The starting design was a nanobody (VHH) that sat with all three CDR loops against a largely helical surface of its target, a DUF6514 family protein from Oscillospiraceae. All structures and changes in binding described here were predicted by computation, not measured in the lab.

Target sequence: MRKWLVGEARCRASQARYYLLEEGPEEDGPSYGVQIELEGEEAAVRDLSPSRERVEDLAEALVRGAVTPVSLRDIVDDWLLG

Starting nanobody: QVQLQESGGGLVQPGGSLRLSCAASGFTSRDLFMYWVRQAPEKGLEWVSTILWNSGKTYYKESVKGRFTVSRDNAKNTLYLQMNSLKPEDAAQYYCATGGGPFDDPEPIYRGQGTQVTVSS

Computed backbone of the complex, before any changes:
């Protein structure tokens, strides 16, 4: 698994960090997810899409919205419907 | 680039109803959520309700559940807050917002000028 910082956002009196995650079964190619870190909390959703670009777009939207770790699953579930 | 303008506030009696509107421009499918916050005199911002943009899933502060309904009209790019059974404690300046923390301790990146809700006999 590989992890890249996509961006940061101010959240409360601290800084949230947003990451792209890559996991790669060779047969199906890589799969991408997202991760948020804030004040010692973290949340991740793995295996969202084989499209790096689509999951990077989600990660950038997470940054724009300053999404918190506790909110991540609800936001991702909403994103999957769109 | 996002611009938000609230309307529909006014004076109502306890138990009355109001419907707030928020006209949004520059808001797109790349944005994930909108929400309502309110501020009473000499108090901080208080989160009221959130709606997720794609599914329309809604969330409410416990004290307004069952009384307030948030909704949206994607074609008009407009957010609504239907407020029923209003109480004196609901009196505040109401803002629609996006960005920041949509569920707790809100720090909106974008908000409008607000619309005043007054509840008195």
């Amino acid at each position: 698994m590989r992890k890249w910082l996509v961006g940061e956002a101010r959240c409360r009196a601290s800084q949230a960090r947003y990451y792209l995650l890559e996991e790669g079964p060779e047969e199906d190619g890589p799969s991408y997810g997202v991760q948020i870190e804030l004040e010692g909390e973290e949340a991740a959703v793995r295996d969202l899409s084989p499209s790096r670009e689509r999951v990077e777009d989600l990660a950038e939207a997470l940054v724009r919205g300053a999404v918190t770790p506790v909110s991540l699953r609800d936001i991702v579930d909403d994103w999957l419907l769109g | 680039q996002v611009q938000l303008q609230e309307s529909g506030g006014g004076l109502v009696q306890p138990g009355g109803s109001l419907r707030l509107s928020c006209a949004a421009s520059g808001f797109t499918s790349r944005d994930l959520f909108m929400y309502w916050v309110r501020q009473a005199p000499e108090k901080g911002l208080e989160w009221v309700s959130t709606i997720l943009w794609n599914s329309g899933k809604t969330y409410y502060k416990e004290s307004v559940k069952g009384r307030f309904t948030v909704s949206r009209d994607n074609a008009k790019n407009t957010l609504y807050l239907q407020m029923n059974s209003l109480k004196p404690e609901d009196a505040a300046q109401y803002y629609c917002a996006t960005g920041g923390g949509p569920f707790d301790d809100p720090e909106p990146i974008y908000r409008g000028q607000g619309t005043q809700v007054t509840v008195s006999s």

Residues are numbered sequentially along each chain, not by an antibody scheme. In CDR1, the backbone of Arg30 hydrogen-bonded to target Arg64, while Leu32 and Phe33 covered the target's nonpolar Ala61, Leu62, Val67 and Ile75. In CDR2, Leu52, Asn54 and Ser55 gathered around target Asp78, and Tyr59 hydrogen-bonded to target Asp74. CDR3 reached the target's Gly65, Ser71 and Arg12.

Round 1 made the binder mutations Ser55Asn and Gly99Thr. Ser55 had hydrogen-bonded to target Asp78 through both backbone and side chain, and Gly99 had grazed target Gly65. The pair was disfavored by the calculation and dropped. The variant could not be placed reliably, so its contacts offered no explanation.

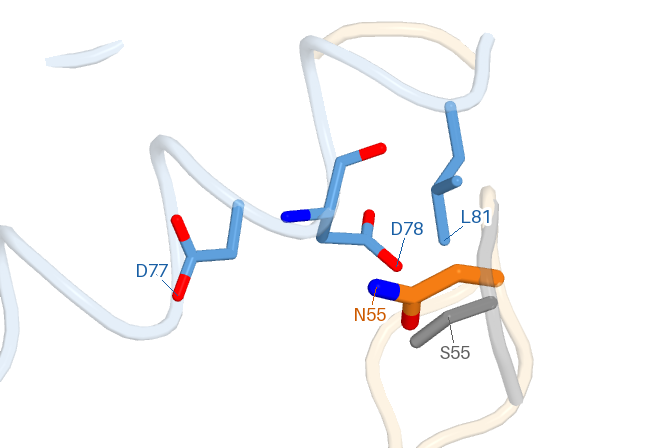
Ser55Asn near target Asp78 and Leu81, with the variant laid onto the earlier pose (old side chain gray, new one orange, target residues blue). Dashes in these pictures mark polar contacts in a single prediction; some don't hold up in repeat predictions, and the text doesn't count them.

Round 2 combined Asp105Glu and Glu107Trp. Asp105 had rested against target Arg12, which Glu107 only brushed. The calculation favored this variant, and it became the running best. Trp107 now lay against Arg12, while Glu105 hardly reached it. An indole offers arginine a broad surface, a plausible source of the gain, although neither mutation was tested alone.

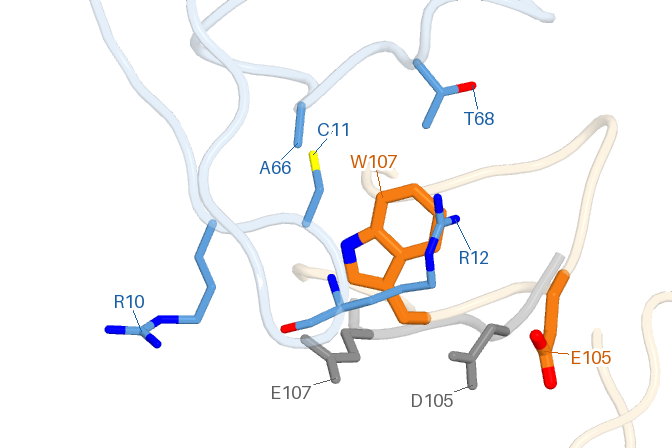
Asp105Glu and Glu107Trp beside target Cys11, Arg12 and Thr68.

Round 3 introduced Trp53Arg and Asn54Arg. Trp53 had scarcely met target Asp78, whereas Asn54 hydrogen-bonded to it and touched target Gly82. The pair was favored and carried forward. Both arginines bonded to Asp78 through their backbones, and Arg54 also lay against target Trp79 and bonded to its backbone. Binder Arg30 gained a salt bridge to target Glu60. Added positive charge may have suited this acidic surface.

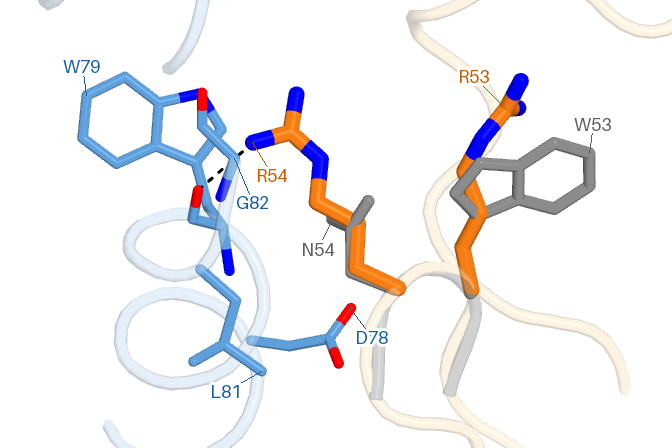
Trp53Arg and Asn54Arg near target Asp78, Trp79 and Gly82.

Round 4 tried Arg30Ser and Gly100Tyr. Arg30 had formed salt bridges with target Asp57 and Glu60, and Gly100 a backbone-to-backbone hydrogen bond with target Gly65. The calculation strongly disfavored the pair, and no dependable pose emerged. Serine could not supply the salt bridges, and a ring may have crowded the closely approaching backbones.

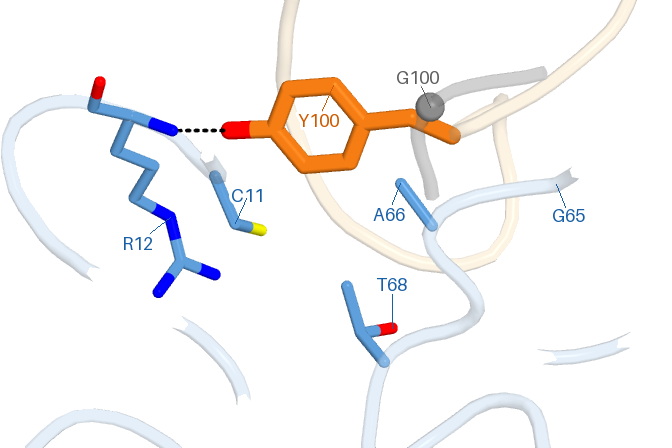
Gly100Tyr with target Gly65, Ala66 and Thr68.

Round 5 paired Tyr59Phe with Gly100Glu. Tyr59 had leaned on target Asp74 and hydrogen-bonded to it, while Gly100 held target Gly65. This too was strongly disfavored, and its placement was uncertain. Losing the tyrosine hydroxyl, giving position 100 a side chain, or both could have been responsible.

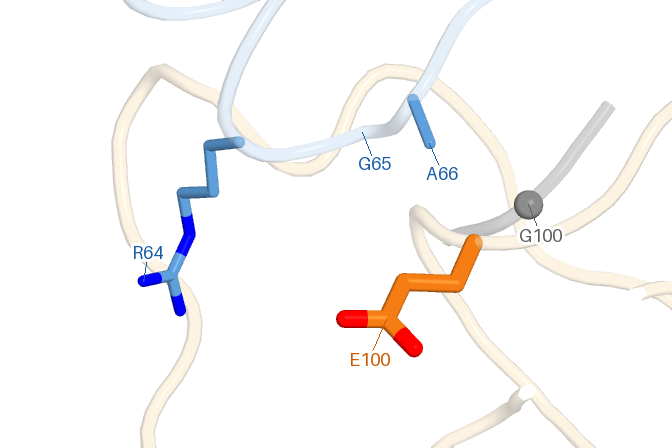
Gly100Glu, laid onto the earlier pose, near target Arg64, Gly65 and Ala66.

Round 6 made Thr28Arg and Phe103Ile. Thr28 had lightly touched target Arg64, and Phe103 had covered target Ser71 and Asp74. The variant was disfavored. Arg28 found no lasting partner, while Ile103 kept Ser71, adding a backbone hydrogen bond, but traded Asp74 for target Ile75. A branched side chain perhaps fitted this patch less well than a flat ring.

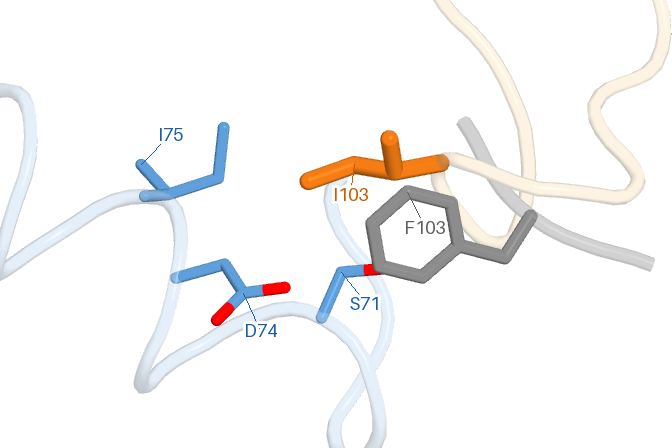
Phe103Ile against target Ser71, Asp74 and Ile75.

Round 7 tested Leu32Pro and Phe33Tyr. Both old residues had contacted target Ile75, with Leu32 also on Ala61 and Phe33 on Gly65. The calculation disfavored the change. Both new residues kept Ile75, and Tyr33 hydrogen-bonded to the Gly65 backbone, but Pro32 left Ala61. A salt bridge that binder Glu105 had by then formed with target Arg12 also disappeared. The new bond apparently did not repay these losses.

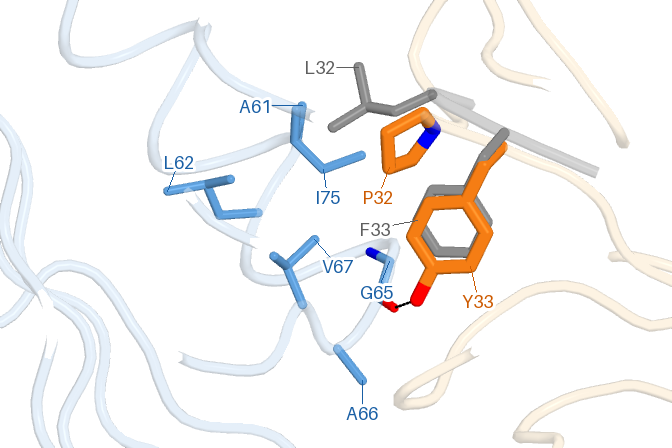
Leu32Pro and Phe33Tyr among target Ala61, Gly65 and Ile75.

Round 8 brought Arg53Lys and Gly100Gln, at positions whose backbones had bonded to target Asp78 and Gly65, respectively. The result was strongly disfavored. Lys53 only skimmed Asp78, and Gln100 exchanged Gly65 for the backbones of target Arg10 and Arg64. All three replacements of Gly100 had thus fared badly, suggesting little room for a side chain, though each came with a second mutation.

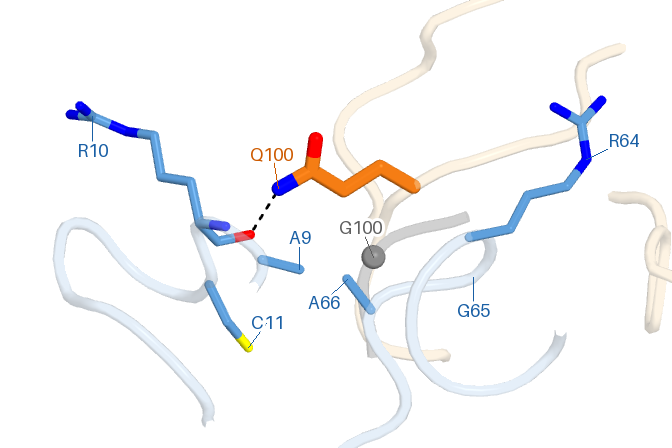
Gly100Gln near target Arg10, Arg64, Gly65 and Ala66.

Round 9 applied Arg54Val and Tyr110Trp to the running best, still that of round 3. Arg54 had spanned target Asp78, Trp79 and Gly82, while Tyr110 had no consistent contact. The calculation favored the pair, making it the new running best. Val54 kept the backbone bond to Asp78 and met target Leu81, and Trp110 reached target Arg64. Either the nonpolar contact or a second tryptophan against an arginine might explain the gain.

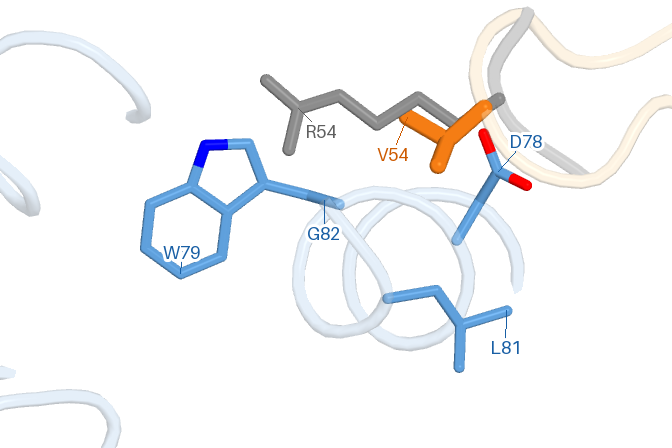
Arg54Val beside target Asp78, Trp79 and Leu81.

Round 10 combined Arg53Tyr and Glu105Thr. The Arg53 backbone had bonded to target Asp78, and Glu105 had paired with target Arg12. The variant was strongly disfavored. Tyr53 made only glancing contact, Thr105 had no stable partner, and binder Arg30 lost its salt bridges. The loss of charge pairs in both CDR1 and CDR3 probably contributed.

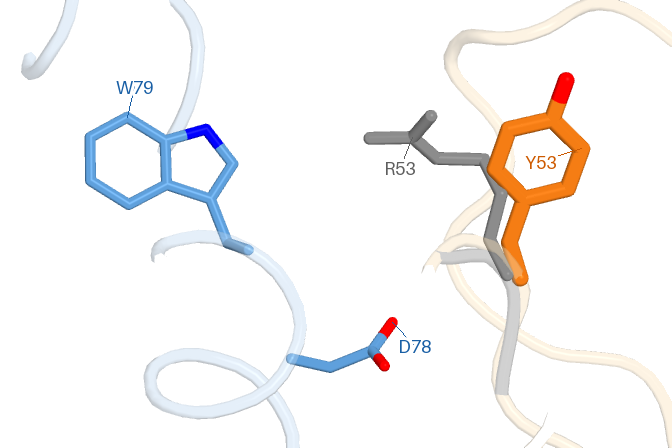
Arg53Tyr near target Asp78 and Trp79.

Round 11 tried Leu32Val and Arg53Glu. Leu32 had bridged target Ala61 and Ile75, and Arg53 had bonded to target Asp78. The calculation heavily disfavored them. Val32 fell short of Ile75, Glu53 lost the backbone bond, and binder Arg30 again lost its salt bridges. Valine was probably too short, and glutamate may have been repelled by the target's acids.

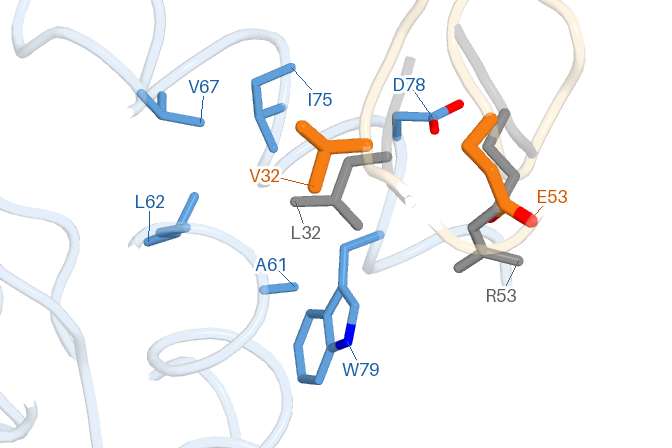
Leu32Val and Arg53Glu with target Ala61, Ile75 and Asp78.

Round 12 made Val54Lys and Trp107Tyr. Val54 had rested on target Asp78 and Leu81, and Trp107 on target Cys11, Arg12 and Thr68. The pair was disfavored by a wide margin. Lys54 kept Asp78 but not Leu81, Tyr107 shifted to target Arg10, and binder Arg53 lost its backbone bond. The smaller ring seemed unable to cover the indole's patch.

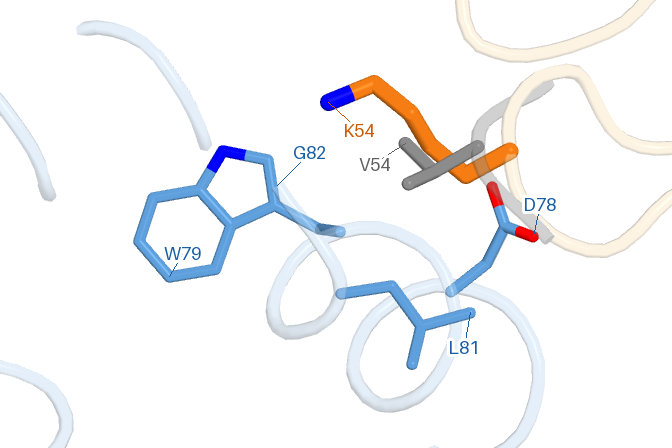
Val54Lys beside target Asp78 and Leu81.

Round 13 introduced Ser55Arg and Glu105Arg. Ser55 had hydrogen-bonded to target Asp78, and Glu105 had formed a salt bridge with target Arg12. The calculation strongly disfavored this design. Arg55 reached target Leu81 and kept the backbone bond to Asp78, but lost the side-chain one. Arg105 placed a positive charge beside Arg12, likely turning attraction into repulsion.

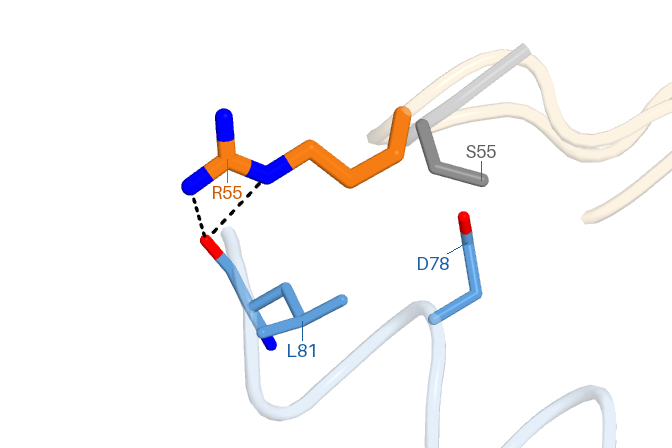
Ser55Arg near target Asp78 and Leu81.

Round 14 tested Tyr59Leu and Phe103Tyr. Both old rings had touched target Asp74, with Tyr59 hydrogen-bonding to it and Phe103 also covering target Ser71. The variant was heavily disfavored. Leu59 hardly reached Asp74, while Tyr103 bonded to it and moved from Ser71 to target Val70. A hydroxyl supplied from CDR3 apparently could not replace the original arrangement.

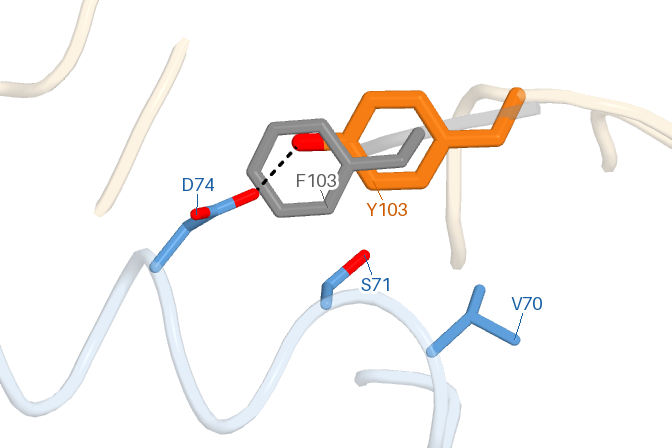
Phe103Tyr near target Val70, Ser71 and Asp74, with the old binder laid onto the new pose.

Round 15 paired Arg30Phe with Val54Thr. Arg30 had engaged target Asp57, Glu60 and Ala61, and Val54 target Asp78 and Leu81. The calculation strongly disfavored the pair. Thr54 kept valine's contacts and added a hydrogen bond to Asp78, but Phe30 settled on target Arg64. Salt bridges from binder positions 30, 31 and 105 vanished along with the Tyr59 hydrogen bond, plausibly outweighing that addition.

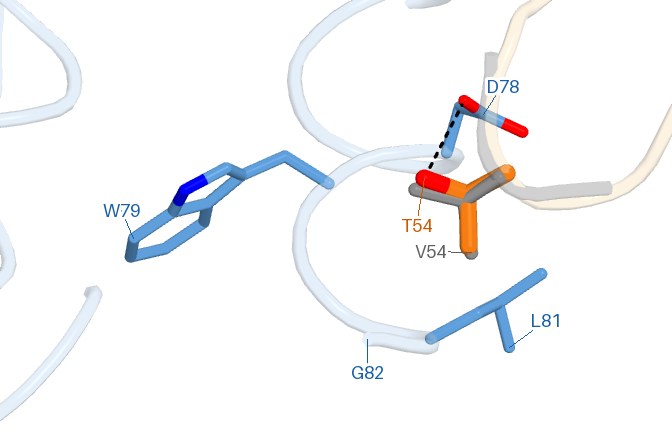
Val54Thr against target Asp78 and Leu81.

Round 16 made Val54Arg and Tyr59Lys. Val54 had touched target Asp78 and Leu81, and Tyr59 had bonded to target Asp74. The change was strongly disfavored. Arg54 recovered its earlier contacts, and binder Lys59 and Lys57 both formed salt bridges with Asp74, but binder Arg30 lost its packing and Arg53 its backbone bond. Since Arg54 had been tolerated before, losing the tyrosine may have mattered more, though this was not isolated.

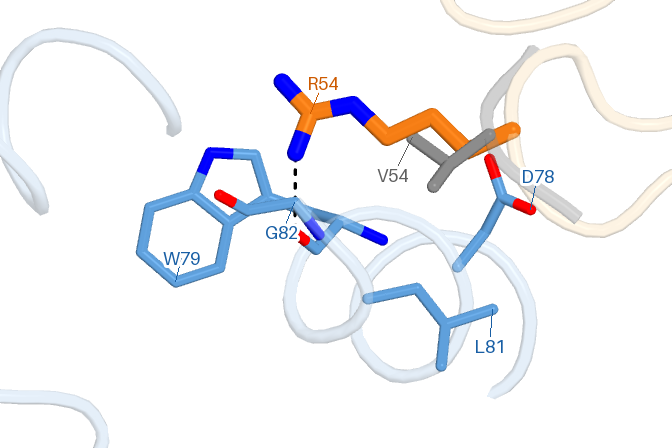
Val54Arg with target Asp78, Trp79 and Gly82.

The best design overall was that of round 9, carrying Trp53Arg, Asn54Val, Asp105Glu, Glu107Trp and Tyr110Trp. The calculation strongly favored it over the start and modelled its interface with confidence.

Final nanobody: QVQLQESGGGLVQPGGSLRLSCAASGFTSRDLFMYWVRQAPEKGLEWVSTILRVSGKTYYKESVKGRFTVSRDNAKNTLYLQMNSLKPEDAAQYYCATGGGPFDEPWPIWRGQGTQVTVSS

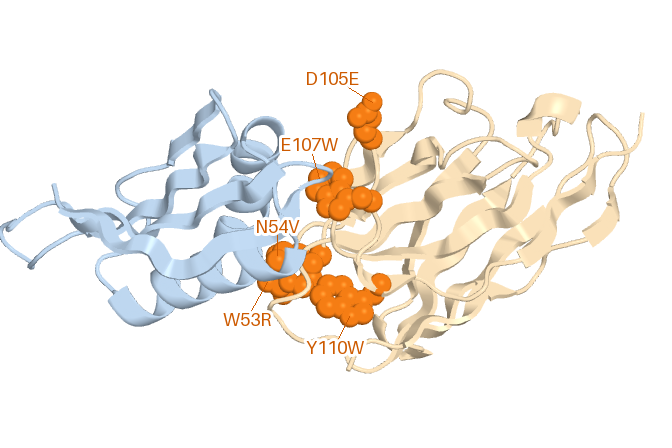
The whole final complex, with the target pale blue, the binder pale orange and side chains that differ from the start as orange spheres.

Because mutations came in pairs, the preferences at single positions remained inferences. In CDR1, the predictions favored Arg30 facing target Asp57 and Glu60, Asp31 paired with target Arg64, and nonpolar Leu32 and Phe33 over target Ile75. In CDR2, they favored backbone hydrogen bonds from positions 53 to 55 to target Asp78, with arginine at 53, a compact valine against target Leu81 and a small hydroxyl at 55, plus the ring and hydroxyl of Tyr59 on target Asp74. In CDR3, they favored Gly100 against target Gly65, Phe103 on target Ser71, an acid at 105 and tryptophan at 107 around target Arg12, and Trp110 on target Arg64. They argued against a side chain at binder position 100, a shorter one at 32, a positive charge at 105, and replacing Arg30, Arg53 or Tyr59, even where new hydrogen bonds or salt bridges appeared in exchange.